# Nanobody edits against a Flavobacterium RelE/ParE family toxin

Target, a type II toxin-antitoxin system RelE/ParE family toxin: MKRKHKFVITATATTDILEAFEYYEFAQSGLGIAFLQSLNLSYQSIDGSPEVYRKVFKNYRQAKLKRYPYVIVYYVKFNEIIVTRVFNTYQNPI

Starting nanobody, numbered sequentially along its chain: EVQLQASGGGLVQAGGSLRLSCAASGSILRILRLAWYRQSPGKERELVAKSLRHGTKQADSVKGRFTISNDAAKNTVDLQMNSLKPEDTAVYYCNAVPFTIKGRELDFDNVWGQGTQVTVSS

Predicted structure:
């Protein structure tokens, strides 16, 4: 019923996600998985209402990750959500 | 779908060596972690060693005796087991955390291979 978007994760965003996963998972087994679960919840929120999140530059938007100090940077193109970065907000202010 | 194929178990005398191998196949953007676990009778499955992009880590109980290595081009992970002890007797399982996109979600559910029995006799 509700329209759903296809998520596209760029190479740069994939690297961002891997670095965050490795940081948490190396500290303790399972923490990397918890980070990815939180990322999925944020993707579901973005998919539900992609236009409600604040624009940061041109058509790029940011959404804060739940329970983690990261933001997802994305833009919308037709029926796709293009995730371009996943940044730590304390180390990489946008 | 990601699949794991494990091999290399068997019977060996204490002090001996075995090499376990695990191959991952399927549609994968990336493998985030490869690992070996073991389960002895009456115990819970425990981590033996893991391999991440930036390093490896081993359980204290196998330090200096077991070495995990991987071949990223072939998506394989091996466990070299030296100086085996009867306490190492267990079913050994390989495990992967893939990174894929399935529909509208990230898919990183753990994938488990079939176990391979390692038996170390006195």
């Amino acid at each position: 019923m509700k329209r759903k978007h296809k998520f596209v994760i760029t190479a740069t965003a994939t690297t961002d996600i891997l670095e965050a996963f490795e940081y948490y998972e190396f500290a303790q087994s399972g923490l990397g998985i918890a980070f990815l679960q939180s990322l999925n919840l944020s993707y579901q929120s973005i998919d539900g209402s992609p236009e409600v999140y604040r624009k940061v530059f041109k058509n790029y938007r940011q959404a804060k990750l739940k329970r983690y100090p990261y933001v997802i940077v994305y833009y919308v193109k037709f029926n796709e959500i293009i995730v371009t970065r996943v940044f730590n907000t304390y180390q990489n202010p946008i | 779908e990601v699949q794991l194929q494990a091999s290399g178990g068997g019977l060996v005398q204490a002090g001996g060596s075995l090499r376990l191998s695990c191959a991952a196949s399927g549609s994968i953007l990336r493998i985030l972690r490869l690992a070996w676990y073991r389960q002895s009778p009456g115990k819970e499955r425990e981590l033996v060693a893991k391999s991440l992009r930036h390093g490896t880590k081993q359980a204290d109980s196998v330090k200096g005796r077991f070495t995990i290595s991987n071949d990223a081009a072939k998506n394989t992970v091996d466990l070299q087991m030296n100086s085996l002890k009867p306490e190492d007797t267990a079913v050994y399982y390989c495990n992967a955390v893939p990174f894929t996109i399935k529909g509208r979600e990230l898919d990183f559910d753990n994938v488990w291979g079939q176990g391979t029995q390692v038996t170390v006799s006195s």

All structures and outcomes here are model predictions, and experiments might show different effects.

## F108L

Replacing the binder's CDR3 Phe108 with leucine ranks worse than the starting design, the first parent. The edit trades an aromatic ring for a smaller aliphatic group, but neither design docks reliably, so contacts cannot explain the drop.

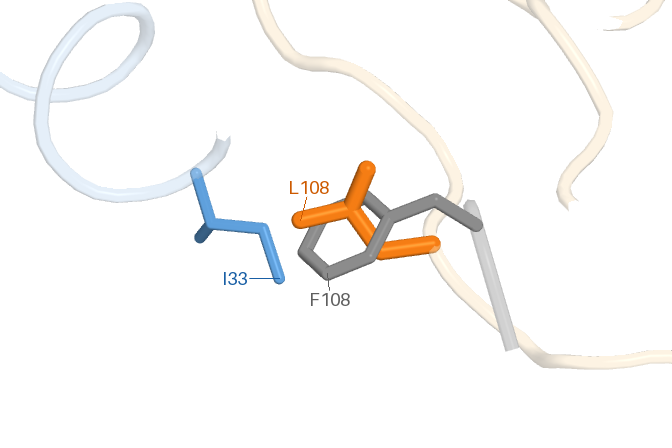
F108L near target Ile33, with the old binder laid onto the new pose, the old side chain gray, the new one orange and target residues blue. These views use one predicted model apiece and draw its polar contacts as dashes; the discussion ignores those that don't recur across predictions.

## L52R/V97Q

This mutant is inferior by the score. It puts a charge at CDR2 position 52 and a polar amide at CDR3 position 97, both previously hydrophobic. The pose stays uncertain, and the two effects cannot be separated.

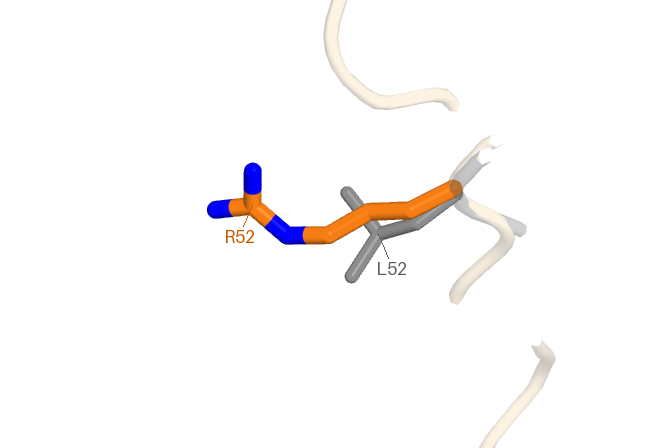
L52R, with the old binder laid onto the new pose and no target residue close enough to draw.

## F108Y

Tyrosine at binder position 108 is predicted to be tolerated, and the parent stays. Given the leucine result, the ring may matter more than an added hydroxyl, though there is no dependable pose to check this against.

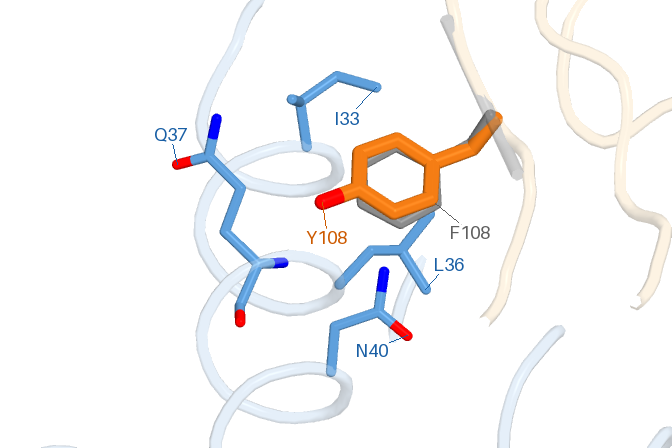
F108Y with target Ile33, Leu36, Gln37 and Asn40.

## I101L

Exchanging CDR3 Ile101 for leucine leaves the ranking about level and is not carried forward. The side chain keeps its size and hydrophobicity, and the binder's placement remains unresolved.

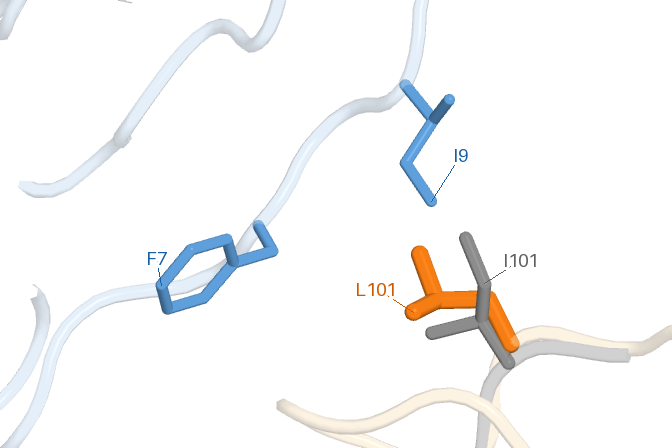
I101L with target Phe7 and Ile9.

## V97F

Phenylalanine at CDR3 position 97 is predicted to be damaging. The ring is much bulkier than valine, but without a credible complex the cause is unknown.

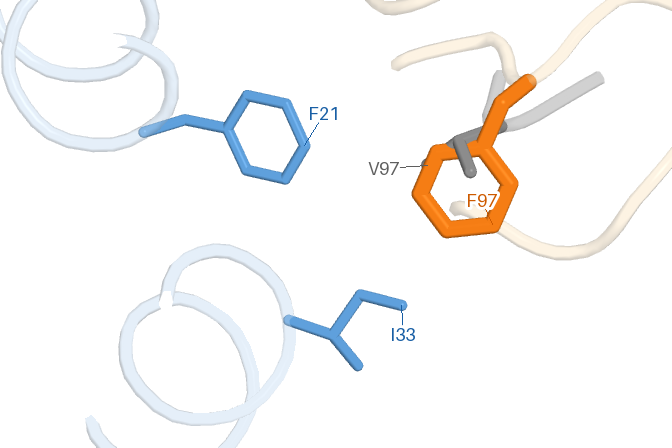
V97F with target Phe21 and Ile33.

## R53Y

The CDR2 edit R53Y ranks better and gives the new parent. A well-defined pose appears for the first time, with binder Tyr53 making a backbone hydrogen bond to the target's helical Glu22. That bond does not itself require tyrosine, so the ring may help by settling the loop against the helix.

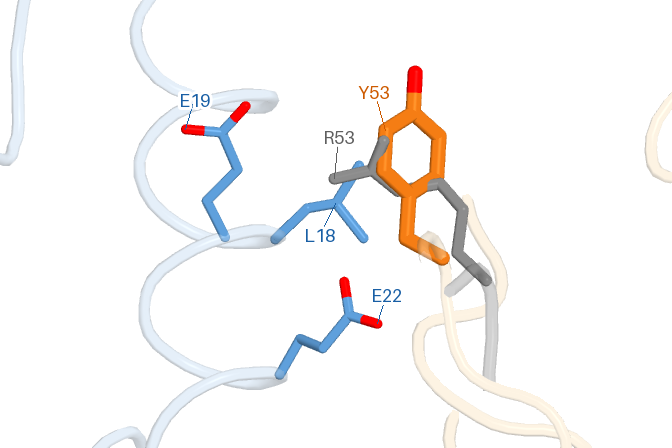
R53Y with target Leu18, Glu19 and Glu22.

## L32Y/Y53A

Changing CDR1 Leu32 to tyrosine and CDR2 Tyr53 to alanine ranks far worse, and the pose becomes unreliable. In the parent, Leu32 rests against target Leu18, Phe21 and Leu36, while Tyr53 bonds to Glu22. Crowding that hydrophobic patch or removing the recently added ring could each account for the loss.

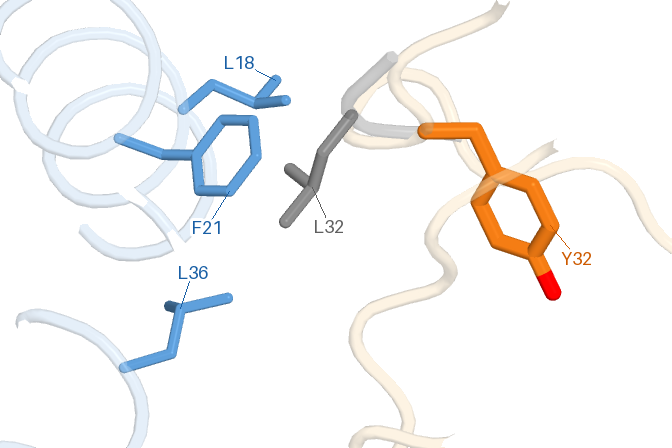
L32Y with target Leu18, Phe21 and Leu36, the mutant laid onto the earlier design's pose.

## I101P

Proline at CDR3 position 101 is predicted to be highly damaging. The parent's Ile101 touches Ile9 on a target strand, whereas the mutant has no settled pose. Proline offers less hydrophobic reach, lacks an amide hydrogen and restricts the backbone, which may explain why it fares worse than leucine did.

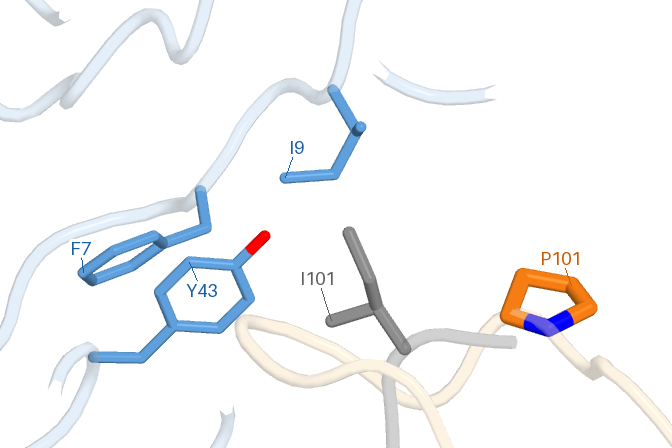
I101P with target Phe7, Ile9 and Tyr43.

## G55R

Arginine in place of CDR2 Gly55 is superior by the score, and this mutant becomes the parent. Glycine only grazes target Glu22, but Arg55 lies against Glu22 and Phe26 and makes a backbone hydrogen bond with Glu22. Its long side chain plausibly helps by covering more of the helix; no salt bridge appears.

Elsewhere, binder Tyr53 gains contact with target Glu19 and binder Ile101 with target Phe7, while binder Arg30 leaves target Leu18.

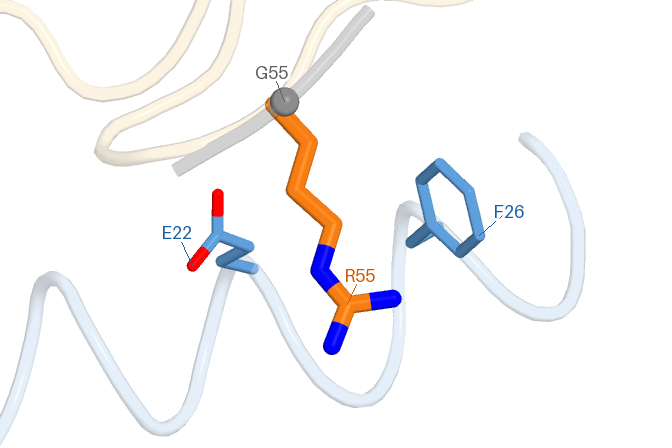
G55R with target Glu22 and Phe26.

## K102G

By the score, glycine at CDR3 position 102 is greatly inferior. Lys102 has no persistent contact with the target, yet the mutant loses its defined pose. Lost contacts at this position cannot explain that, although glycine may loosen the loop beside Ile101.

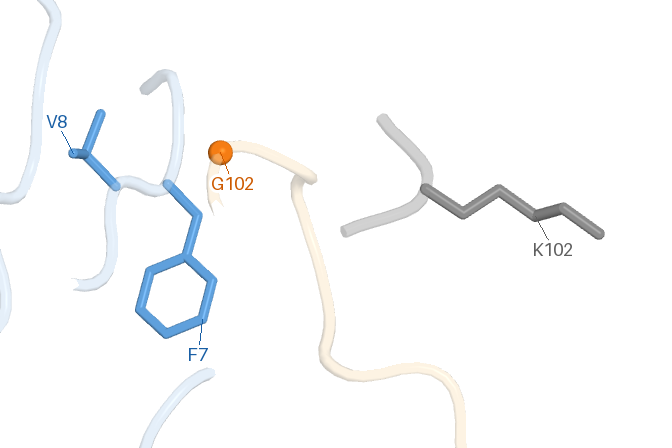
K102G with target Phe7 and Val8, the mutant laid onto the earlier design's pose.

## I101P

On the parent carrying Arg55, I101P again ranks far worse. Binder Ile101 now covers both Phe7 and Ile9 of the target, and proline leaves no trustworthy pose. The added CDR2 contacts apparently cannot compensate for disturbing this part of CDR3.

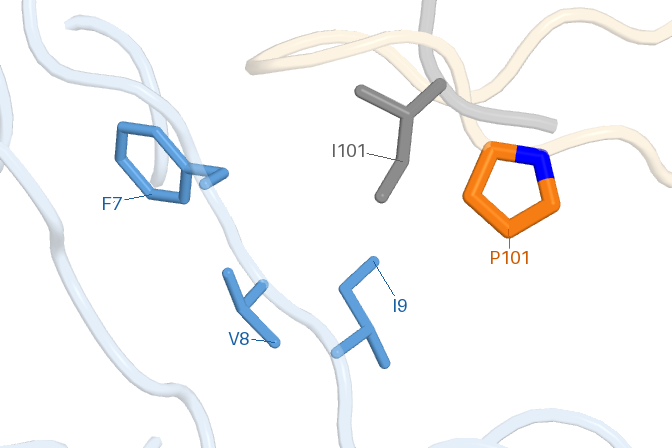
I101P with target Phe7, Val8 and Ile9.

## L52W/F99P

Together these edits are predicted to be severely damaging, and docking becomes uncertain. The parent's CDR2 Leu52 nestles among target Phe21, Glu22, Glu25 and Phe26, and its CDR3 Phe99 meets target Ile9 and Ile17. Tryptophan may be too large for the first site, or proline may distort the loop at the second.

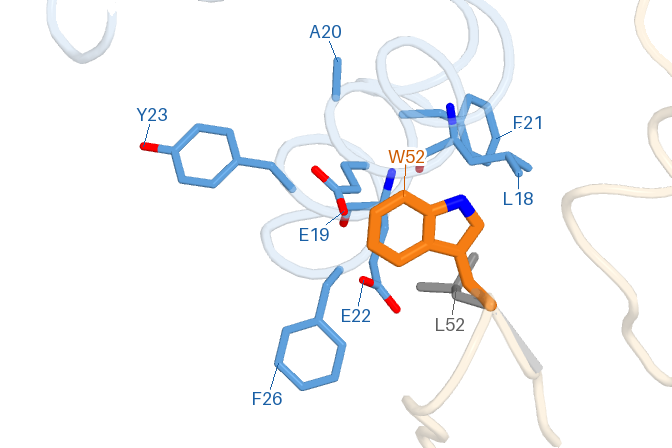
L52W with target Leu18, Glu19, Ala20, Phe21, Glu22, Tyr23 and Phe26, the mutant laid onto the earlier design's pose.

## L32I/Y53F

This conservative pair in CDR1 and CDR2 ranks far below the parent, with no reliable pose. Binder Leu32 had contacted target Leu18, Phe21 and Leu36, while Tyr53 lay along Thr15, Leu18 and Glu19 and held its backbone bond to Glu22. Either leucine's branching pattern or tyrosine's hydroxyl may matter, but this mutant cannot tell them apart.

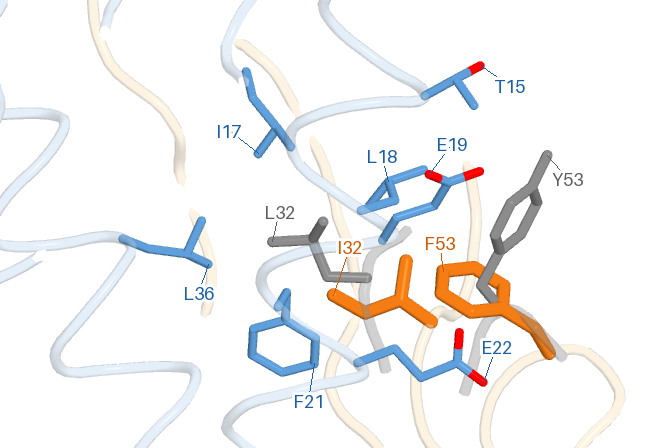
Y53F and L32I with target Thr15, Ile17, Leu18, Glu19, Phe21, Glu22 and Leu36.

## H54R/F99L

Arginine at CDR2 position 54 with leucine at CDR3 position 99 is predicted to be advantageous, and both edits pass into the parent. Arg54 keeps the backbone hydrogen bond to target Glu22, but lacks His54's additional bond to that residue and its contact with Glu19. Leu99 only brushes target Thr14 and Ile17, where Phe99 had pressed against Ile9 and Ile17.

The rest of the interface shifts too. Binder Leu29 picks up target Ile9, Arg30 regains Leu18, and Tyr53 now rests on Glu22. Meanwhile, binder Leu32 loses target Leu36, Leu106 stops packing against Asn40, and Arg33 gives up a salt bridge with Glu25.

The contacts do not clearly explain the gain. Positive charge near the glutamates or a better overall fit could contribute, and neither edit can be credited alone.

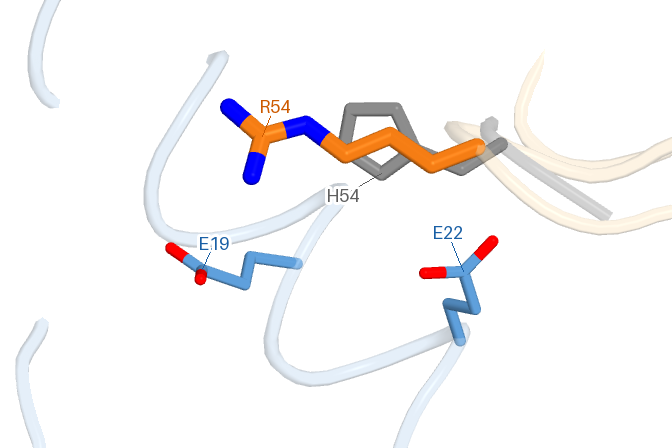
H54R with target Glu19 and Glu22.

## R104S

Shortening CDR3 Arg104 to serine ranks worse. Arginine lies against target Lys4 and forms a salt bridge with Asp47. Serine instead touches Phe7 and Asp47 and hydrogen-bonds to the latter, while binder Leu106 recovers its packing on target Asn40. These new contacts seem a poor substitute for the charge pair and arginine's reach.

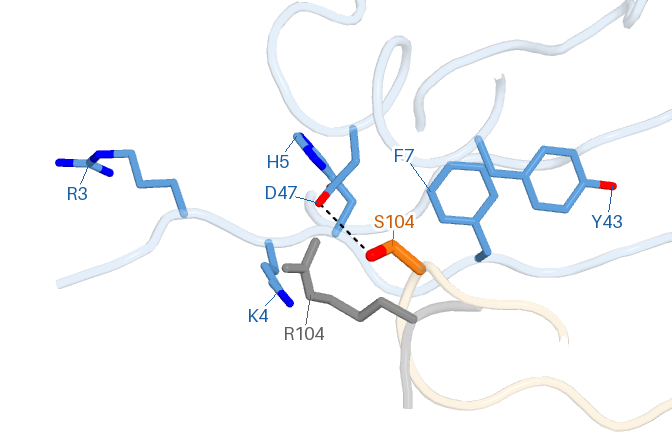
R104S with target Arg3, Lys4, His5, Phe7, Tyr43 and Asp47.

## K102G

On the current parent, K102G is inferior by the score, though the drop is smaller than before and the pose holds. Neither lysine nor glycine makes a lasting target contact here, and binder Arg104 gains one with target Arg3. An indirect effect on CDR3 shape or charge would fit both results.

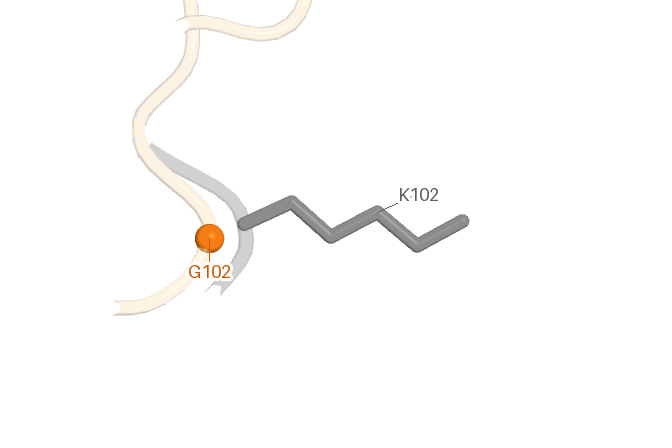
K102G, with no target residue close enough to draw.

## The resulting design

The best design carries R53Y/H54R/G55R/F99L. It ranks far better than the start and has a confidently predicted interface.

Final sequence: EVQLQASGGGLVQAGGSLRLSCAASGSILRILRLAWYRQSPGKERELVAKSLYRRTKQADSVKGRFTISNDAAKNTVDLQMNSLKPEDTAVYYCNAVPLTIKGRELDFDNVWGQGTQVTVSS

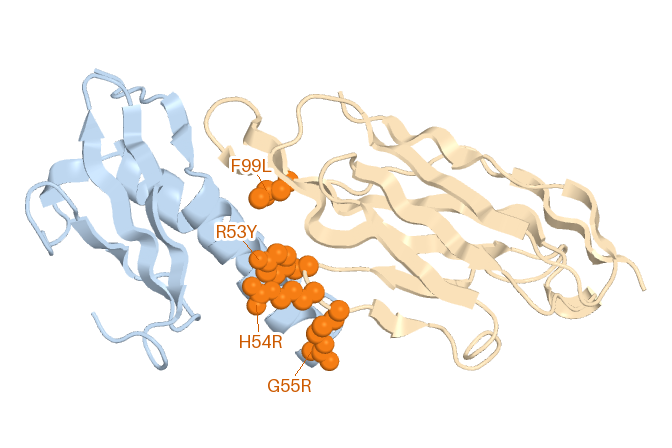
The whole final complex, with the target pale blue, the binder pale orange and side chains that differ from the start as orange spheres.

## What the target wants

The predictions favor a binder that covers the target helix around Leu18, Phe21, Glu22 and Phe26. Binder Tyr53, Arg54 and Arg55 each make a backbone hydrogen bond with Glu22, and single edits support tyrosine at 53 and arginine at 55. Binder Leu32 and Leu52 supply aliphatic packing on Phe21, flanked by Arg30 on target Thr14 and Leu18, and Lys50 on Phe26.

The target's strand residues favor hydrophobic partners, with binder Ile101 on Phe7 and Ile9, and Leu29 on Ile9. Binder Leu106 meets target Phe7 and Leu39 and makes a backbone bond with Asn40. An aromatic ring is preferred at binder position 108, facing target Ile33, Leu36 and Gln37, and a long positive side chain at 104, facing Asp47.

The predictions disfavor phenylalanine at binder position 97, proline at 101, serine at 104, leucine at 108, and glycine at 102, even though that position makes no steady contact. Replacing Leu32 or Leu52, or placing proline at 99, also looks risky, but that evidence comes only from paired edits.